# A nanobody against a DUF2384 domain

The starting design was a nanobody that lay with its CDR3 along a helix of the target, a DUF2384 domain-containing protein from an Acidiferrobacteraceae bacterium.

Target sequence: MHYISVESCRSPEQLTRAVLQVSEMLGMYRAELARVLGLQCGDIGTLLNDKQYLKPDTEAWQQARSFIDFYQILYKRMDGKEPEICHWLRSDNADLKGVPLLLMVDDGQLPRVRQYLLKQTRSSQ

Starting nanobody: QVQLVESGGGLVQAGGSLRLSCAASERLDSDYVVGWFRQAPGKEREFVAAISWSDGRTDYADSVKGRFTISRDNNKNTISLQMNSLKPEDTAVYYCAAQNVPLLVHRPRWYDHWGQGTQVTVSS

Folding the sequences together gives this model.
């Protein structure tokens, strides 16, 4: 249907809701999202309960915007097909030499995975 | 705050048609999705159809594809659900709902505004 963009997430509430929905769509655990955003698992709980929102000018805000941007690229590459998106994230990738989701969660390599998708999209066409 | 009011429910014979309407109390911003959900007795609320307010793109549950059509009227600030070829399993309370920052349009938990519901009963 409609997809989320960094431009459509202008407020703390909008960005927070976007990040949580993307995480849910991707089947991520709270701990995984926390690692991507540089937060604790308990902080994700407060976001999920609408007790607080992501705050501008923080590391978590910057990571959240990057995460949404990465999602837009992946969504476009997979023509919006959720099973293929989720499968790709969890499959060993020979070019990246690892599992994309784990590279983002464990090794902080969101920028690297994003650039790989951009390069691969051009090569495929 | 947006308030949603459904109308058009009722009793209809199997194979018949019914048109539901949803009126919003104020103009919706361009980044909303409006959806229809339904809930039969003893079942969980399920997705029926959704339409993007900005570009009119639509999505449908597999069970209603080809039979139901969702549409919008920006001038009247209303959303309609045309239901054709109705079956007894379509019997439910139908709810109109709206979501800002749409992604998971099939999941009720992400909808912020809900109508009170309108009963649709399809007799065999």
């Amino acid at each position: 249907m409609h997809y989320i963009s960094v431009e459509s997430c202008r407020s703390p509430e909008q960005l927070t809701r976007a990040v949580l929905q993307v995480s849910e769509m991707l089947g991520m655990y709270r701990a995984e999202l926390a690692r991507v955003l540089g937060l604790q698992c308990g902080d994700i709980g407060t976001l999920l309960n609408d007790k607080q929102y992501l705050k501008p000018d923080t590391e978590a805000w910057q990571q959240a915007r990057s995460f949404i941007d990465f999602y837009q690229i992946l969504y476009k590459r997979m023509d919006g097909k959720e099973p293929e998106i989720c499968h790709w994230l969890r499959s060993d990738n020979a070019d990246l030499k690892g599992v994309p989701l784990l590279l983002m969660v464990d090794d902080g390599q969101l920028p690297r995975v994003r650039q790989y998708l951009l390069k691969q999209t051009r090569s495929s066409q | 705050q947006v308030q949603l009011v459904e109308s058009g429910g009722g009793l209809v014979q199997a194979g018949g048609s019914l048109r539901l309407s949803c009126a919003a109390s104020e103009r919706l911003d361009s980044d909303y999705v409006v959806g229809w959900f339904r809930q039969a007795p003893g079942k969980e609320r399920e997705f029926v159809a959704a339409i993007s307010w900005s570009d009119g793109r639509t999505d449908y549950a597999d069970s209603v594809k080809g039979r139901f059509t969702i549409s919008r009227d920006n001038n009247k600030n209303t959303i309609s659900l045309q239901m054709n070829s109705l079956k007894p399993e379509d019997t439910a309370v139908y709810y109109c709902a709206a979501q800002n920052v749409p992604l998971l349009v099939h999941r009720p938990r992400w909808y912020d505004h809900w109508g009170q519901g309108t009963q649709v009963t399809v007799s065999s």

All structures and binding outcomes here were computed, not measured. Numbering runs sequentially along each chain, without an antibody scheme.

The binder's Val101, Leu103, Leu104 and Trp110 packed around target Gln21, which also hydrogen-bonded to the CDR3 backbone. Salt bridges flanked this core: binder Arg107 and Arg109 to target Glu24, Asp112 to Arg17, and Asp31 to Arg10. Each candidate was made from, and compared with, the best design so far, called the parent sequence.

## CDR3 along the Gln21 helix

The first candidate was Leu104Val. The binder's leucine had packed against target Gln21, Glu24 and Met25, with a backbone hydrogen bond to Gln21. With this mutation, the modelled complex seemed more loosely bound. Valine kept everything but the Glu24 packing, so it was probably too short to span the patch.

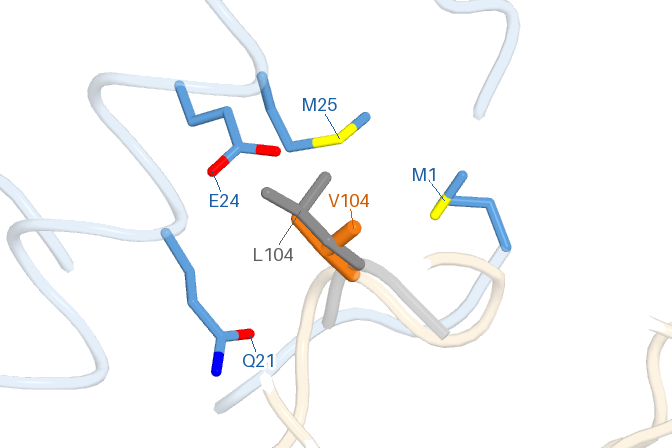
Leu104Val beside target Gln21, Glu24 and Met25, with the old side chain gray, the new one orange and target residues blue. Dashes in these pictures mark polar contacts in a single prediction; the text follows the consensus of the predictions, so the two can differ.

Ile51His/Leu104Phe/Arg109Phe changed that leucine again, along with a CDR2 isoleucine that grazed target Met1 and an arginine paired with Glu24. Predicted binding fell far below the parent's. No reliable pose emerged, and the loss could not be pinned on any one mutation.

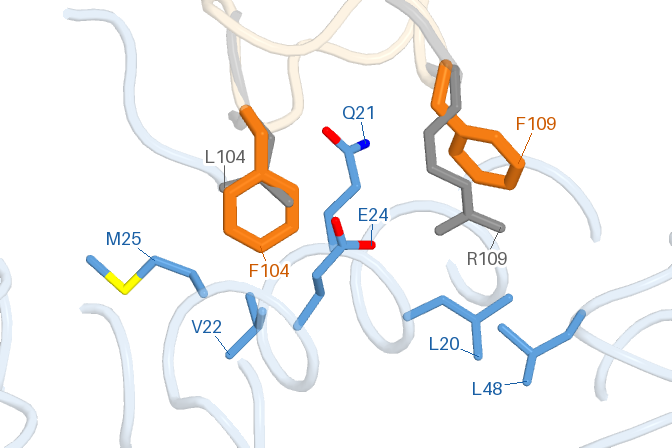
Leu104Phe and Arg109Phe laid onto the parent's pose, near target Leu20, Gln21, Glu24, Met25 and Leu48.

Pro102Val replaced a binder proline that only brushed target His2, Tyr3, Ile4 and Gln21. The predicted interaction was weaker than the parent's. Valine made little contact itself, and although binder Val105 now packed on Met25, Val101 left Ala18, and both Val101 and Leu104 lost their backbone bonds to Gln21. The proline ring may have been holding the loop in register.

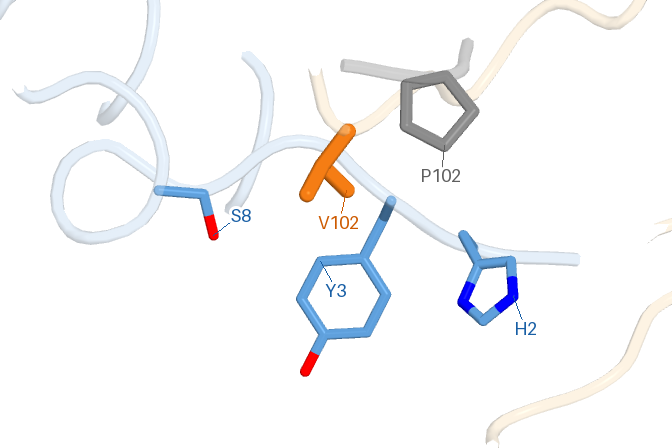
Pro102Val with target His2, Tyr3 and Ser8.

Leu104Val/Val105Phe/Trp110Pro combined the shorter residue at 104 with changes to a valine that skimmed target Met1 and a tryptophan that packed on Leu20, Gln21 and Glu24 and hydrogen-bonded to Arg17 and Glu24. Computed binding strength was far lower, and the model gave no dependable placement. Trading a large ring and a backbone NH for proline was a plausible cause, though it was not tested alone.

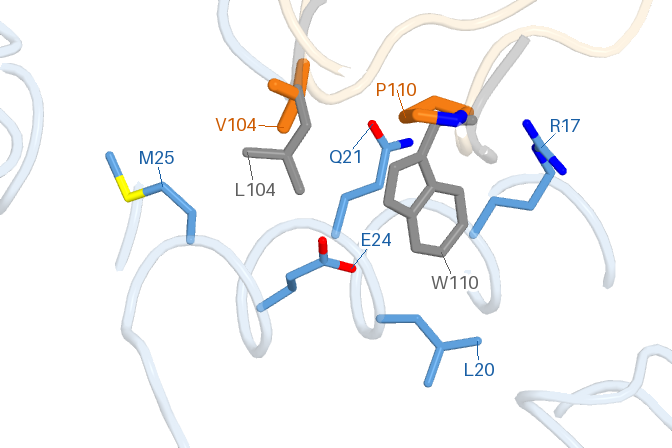
Leu104Val and Trp110Pro laid onto the parent's pose, with target Arg17, Leu20, Gln21, Glu24 and Met25.

## The flanks of CDR3, near Gln14 and Arg17

In Arg57Ser/Gln99Phe/Pro102Val, the outgoing arginine had rested on target Met1, the glutamine had only grazed Gln21, and the proline had lain lightly against the target's N-terminal segment. This variant was modelled as a stronger binder and became the parent sequence. Ser57 hydrogen-bonded to the Met1 backbone, while Phe99 just reached Gln14 and Arg17 and Val102 made only glancing contact.

The surroundings changed more. Binder Asp31 gained a hydrogen bond to target Ser8, Asn100 gained one to Gln14, and Val101 packed on Arg17. Meanwhile Arg109 let go of Glu24, and Trp110 lost its hydrogen bonds to Arg17 and Glu24. Since Pro102Val had been unfavorable alone, the gain seemed to depend on the other mutations or on the combination.

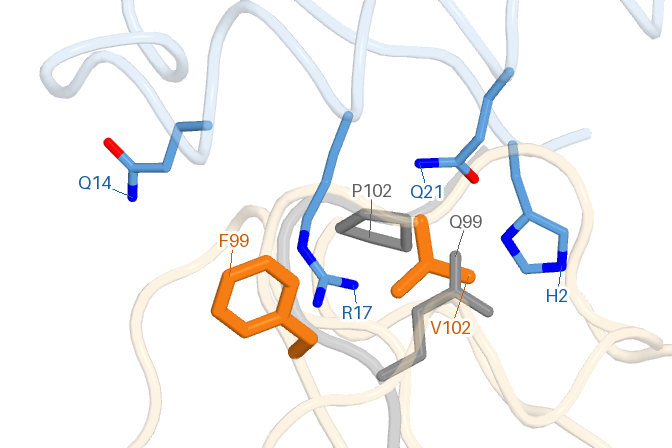
Pro102Val and Gln99Phe with target His2, Gln14, Arg17 and Gln21.

Phe99Gln then reverted the phenylalanine that sat lightly on target Gln14 and Arg17. Predicted affinity declined sharply, and the pose became uncertain. Phe99 therefore mattered in this background, more than its sparse contacts explained; perhaps it supported the loop's shape.

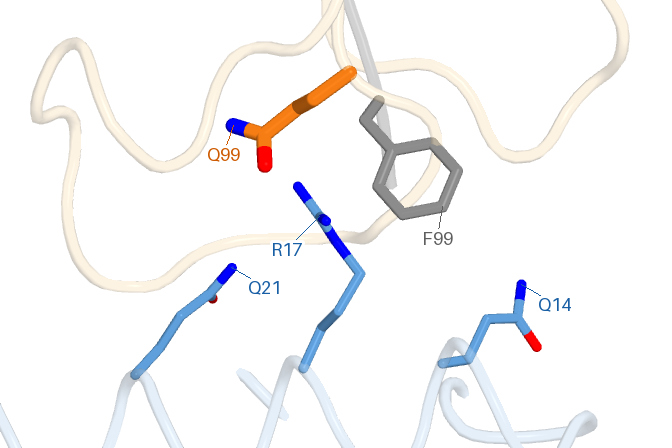
Phe99Gln with target Gln14, Arg17 and Gln21.

Arg109His altered a binder arginine that had found new partners in this parent: a salt bridge to target Asp50, a hydrogen bond to the Leu48 backbone, and a bond from its own backbone to Arg17. The complex was predicted to be much more loosely bound, with no trustworthy pose. Histidine, shorter and mostly neutral, probably could not replace the link to Asp50.

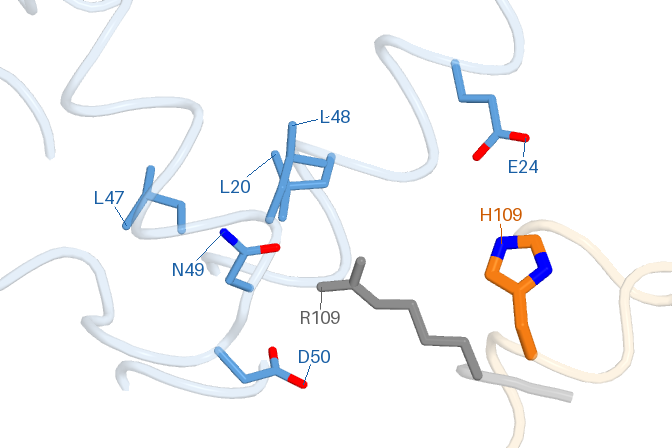
Arg109His with target Leu20, Glu24, Leu48 and Asp50.

## The loop tip and its base

Leu104Phe was next tried alone. In the current parent, binder Leu104 kept its backbone bond to target Gln21 and packed on Gln21 and Glu24, but no longer on Met25. Predicted binding went up, and the mutation was carried forward. Phenylalanine retained those contacts and recovered Met25, its broad ring apparently suiting the methionine and the aliphatic stems of the polar neighbors.

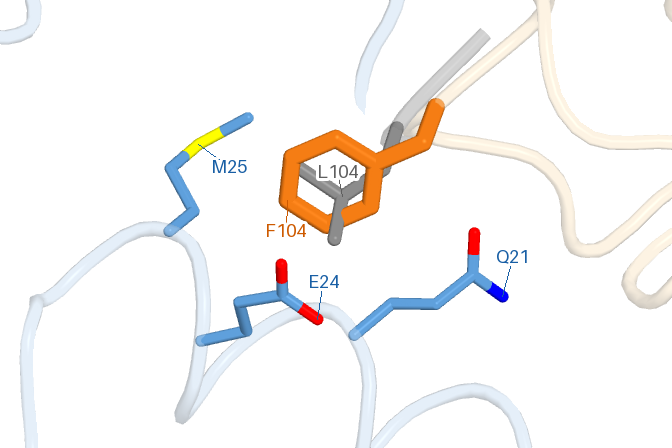
Leu104Phe with target Gln21, Glu24 and Met25.

Asn100Tyr/Val102Gly/Phe104Met changed that ring together with Asn100, which hydrogen-bonded to target Gln14 and the Ser8 backbone, and Val102, whose backbone now bonded to His2. The computed interaction was far weaker than the parent's, and no convincing complex formed. Lost asparagine bonds, a floppier glycine and the missing ring could each have contributed.

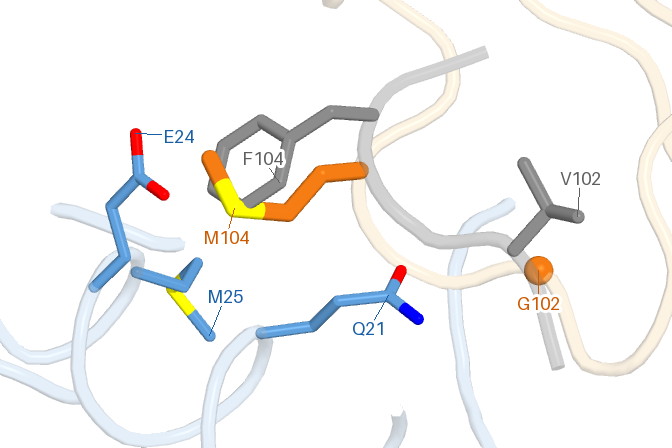
Phe104Met and Val102Gly, shown with target Gln21, Glu24 and Met25.

Asp112Gly removed a carboxylate at the base of CDR3. Originally paired with target Arg17, it now sat close to the like-charged Glu13. Binding strength was predicted to be higher, and this candidate became the parent. Glycine hardly touched Glu13 or Arg17, but binder Phe99 gained packing on Glu13, while Val101 lost its packing on Arg17. Relief of charge repulsion likely let this end of the loop settle against the helix.

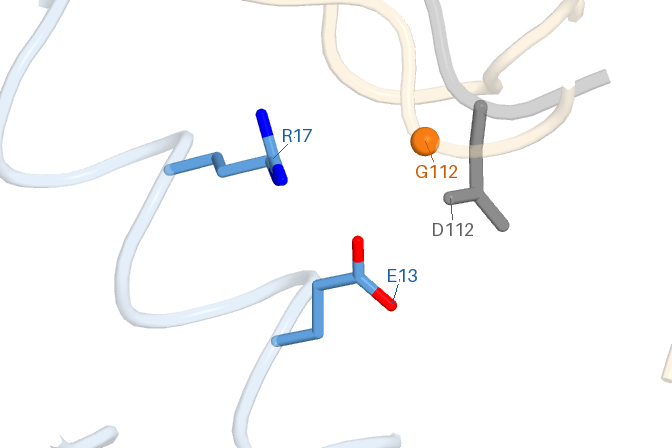
Asp112Gly with target Glu13 and Arg17.

## The hydrophobic side chains of CDR3 and their neighbors

Phe104Ile replaced the binder ring spanning target Gln21, Glu24 and Met25. The variant was modelled as a weaker binder. Isoleucine kept the backbone bond and the packing on Gln21 and Glu24 but missed Met25. Like valine earlier, this beta-branched residue seemed to cover only part of the patch.

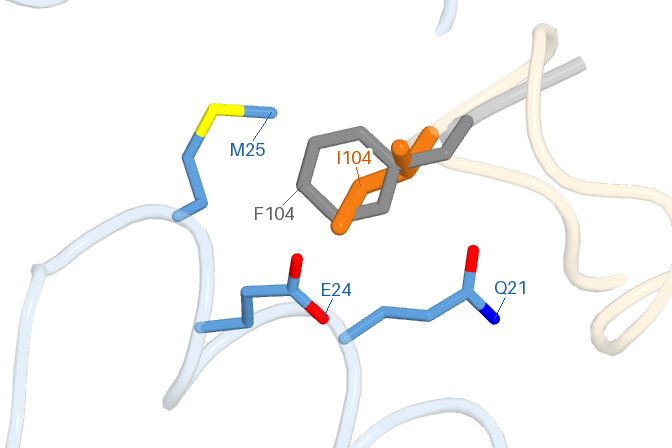
Phe104Ile with target Gln21, Glu24 and Met25.

Leu103Tyr changed a binder leucine nestled among target His2, Tyr3, Ile4, Gln21, Val22 and Met25, with its backbone bonded to Gln21. Predicted affinity held about steady, and the parent was kept. Tyrosine gave up packing on His2 and Val22 but added a hydrogen bond to Glu82, and these changes may have roughly cancelled.

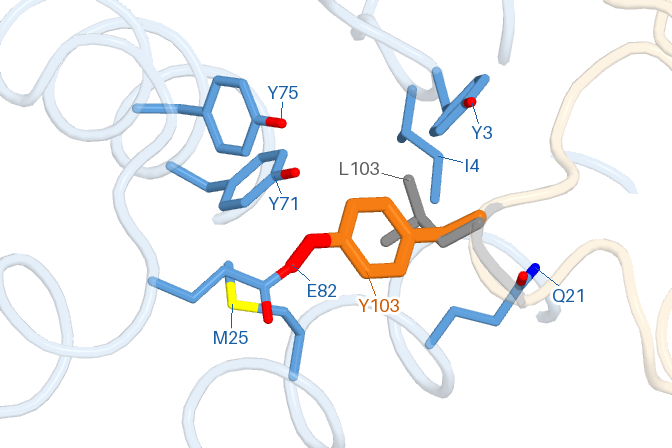
Leu103Tyr among target Tyr3, Ile4, Gln21, Met25 and Glu82.

Tyr111Gln replaced a binder tyrosine that made only slight contact with target Arg17. The modelled complex seemed far more loosely bound and lacked a reliable pose. The interface contacts did not explain this; the ring may have braced CDR3 from within the nanobody.

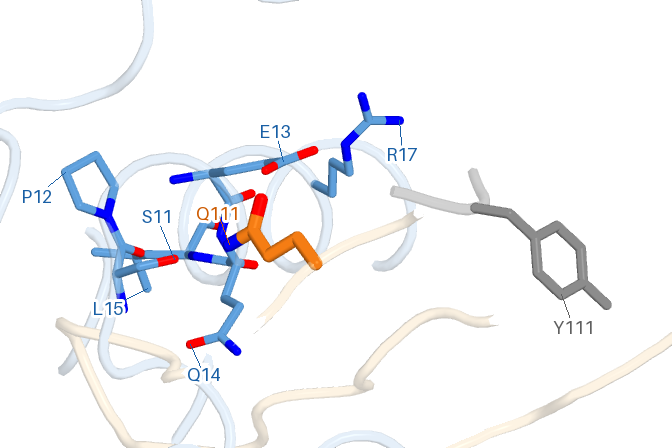
Tyr111Gln laid onto the parent's pose, near target Glu13, Gln14 and Arg17.

Phe104Met, now on its own, again removed the ring lying across target Gln21, Glu24 and Met25. Predicted binding went down. Methionine packed on Gln21 and Glu24 but lost both Met25 and the backbone bond to Gln21, suggesting that a long, flexible chain could not substitute for a flat, rigid surface.

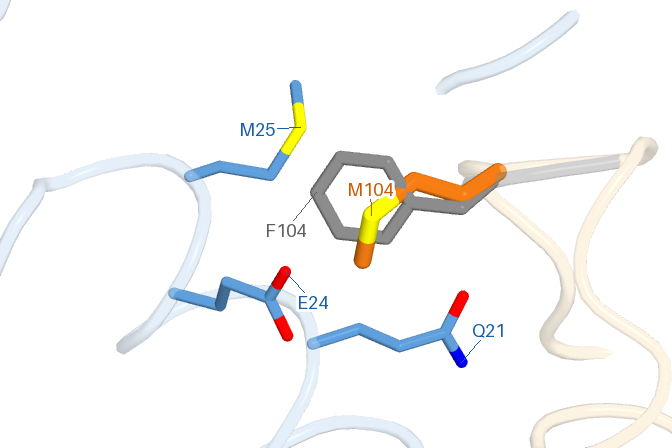
Phe104Met with target Gln21, Glu24 and Met25.

Ser54Thr/Asp55Ser/Phe99Glu involved CDR2 as well. Binder Ser54 had no stable target contact and Asp55 only grazed Met1, whereas Phe99 by now packed on Glu13, Gln14 and Arg17. The predicted interaction was much weaker than the parent's, and the pose shifted. Neither new CDR2 residue engaged the target, and Glu99 packed only on Arg17. Binder Asn100 lost its bonds to Ser8 and Gln14, and Asp31 switched from Ser8 to Gln14; new packing of Val101 on Arg17 and Leu103 on Ala18 did not compensate. Replacing the ring with an acid near Glu13 was the likeliest cause, consistent with Phe99Gln, though not isolated here.

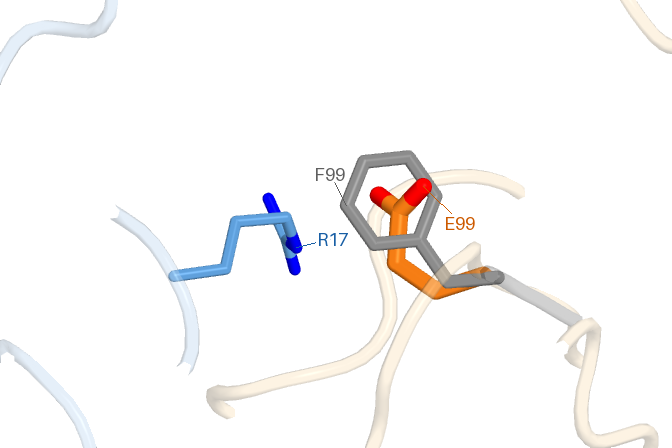
Phe99Glu beside target Arg17, with the old binder laid onto the new pose.

## The whole interface

The best design carried Arg57Ser/Gln99Phe/Pro102Val/Leu104Phe/Asp112Gly. Its interface was modelled with confidence, and it was predicted to bind far better than the start.

Final nanobody: QVQLVESGGGLVQAGGSLRLSCAASERLDSDYVVGWFRQAPGKEREFVAAISWSDGSTDYADSVKGRFTISRDNNKNTISLQMNSLKPEDTAVYYCAAFNVVLFVHRPRWYGHWGQGTQVTVSS

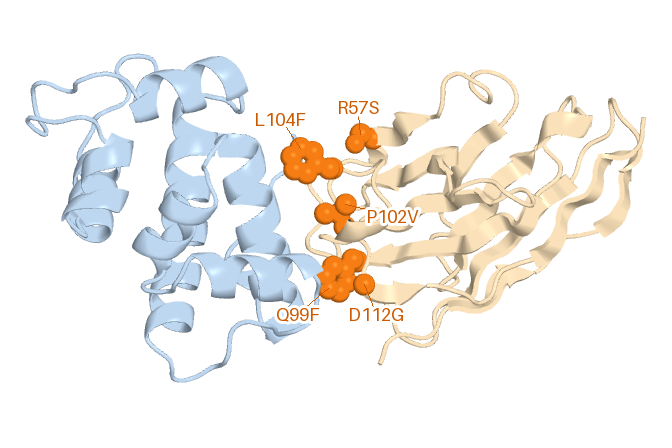
The final complex, with the target pale blue, the binder pale orange and side chains that differ from the start as orange spheres.

The predictions favored a CDR3 laid along the target helix from Glu13 to Met25, with the backbone of binder residues 101, 103 and 104 bonded to Gln21. Phenylalanine was preferred at 99, over Glu13, Gln14 and Arg17, and at 104, over Gln21, Glu24 and Met25. Between them, Val101 and Leu103 packed against the helix and the target's N-terminal segment, with tyrosine tolerated at 103. Binder Trp110 covered Arg17, Leu20 and Gln21.

Polar contacts lined the rim: binder Asn100 to target Ser8 and Gln14, Asp31 to Ser8, Asp29 to Arg10, Arg107 to Glu24, and Arg109 to Asp50, despite that arginine's closeness to Arg17. Among the residues tried, the models favored arginine at 109, tyrosine at 111 and glycine at 112. They disfavored an acid next to target Glu13, a polar residue at 99, an aliphatic side chain in place of Phe104, and exchanging Pro102 for valine without the accompanying mutations.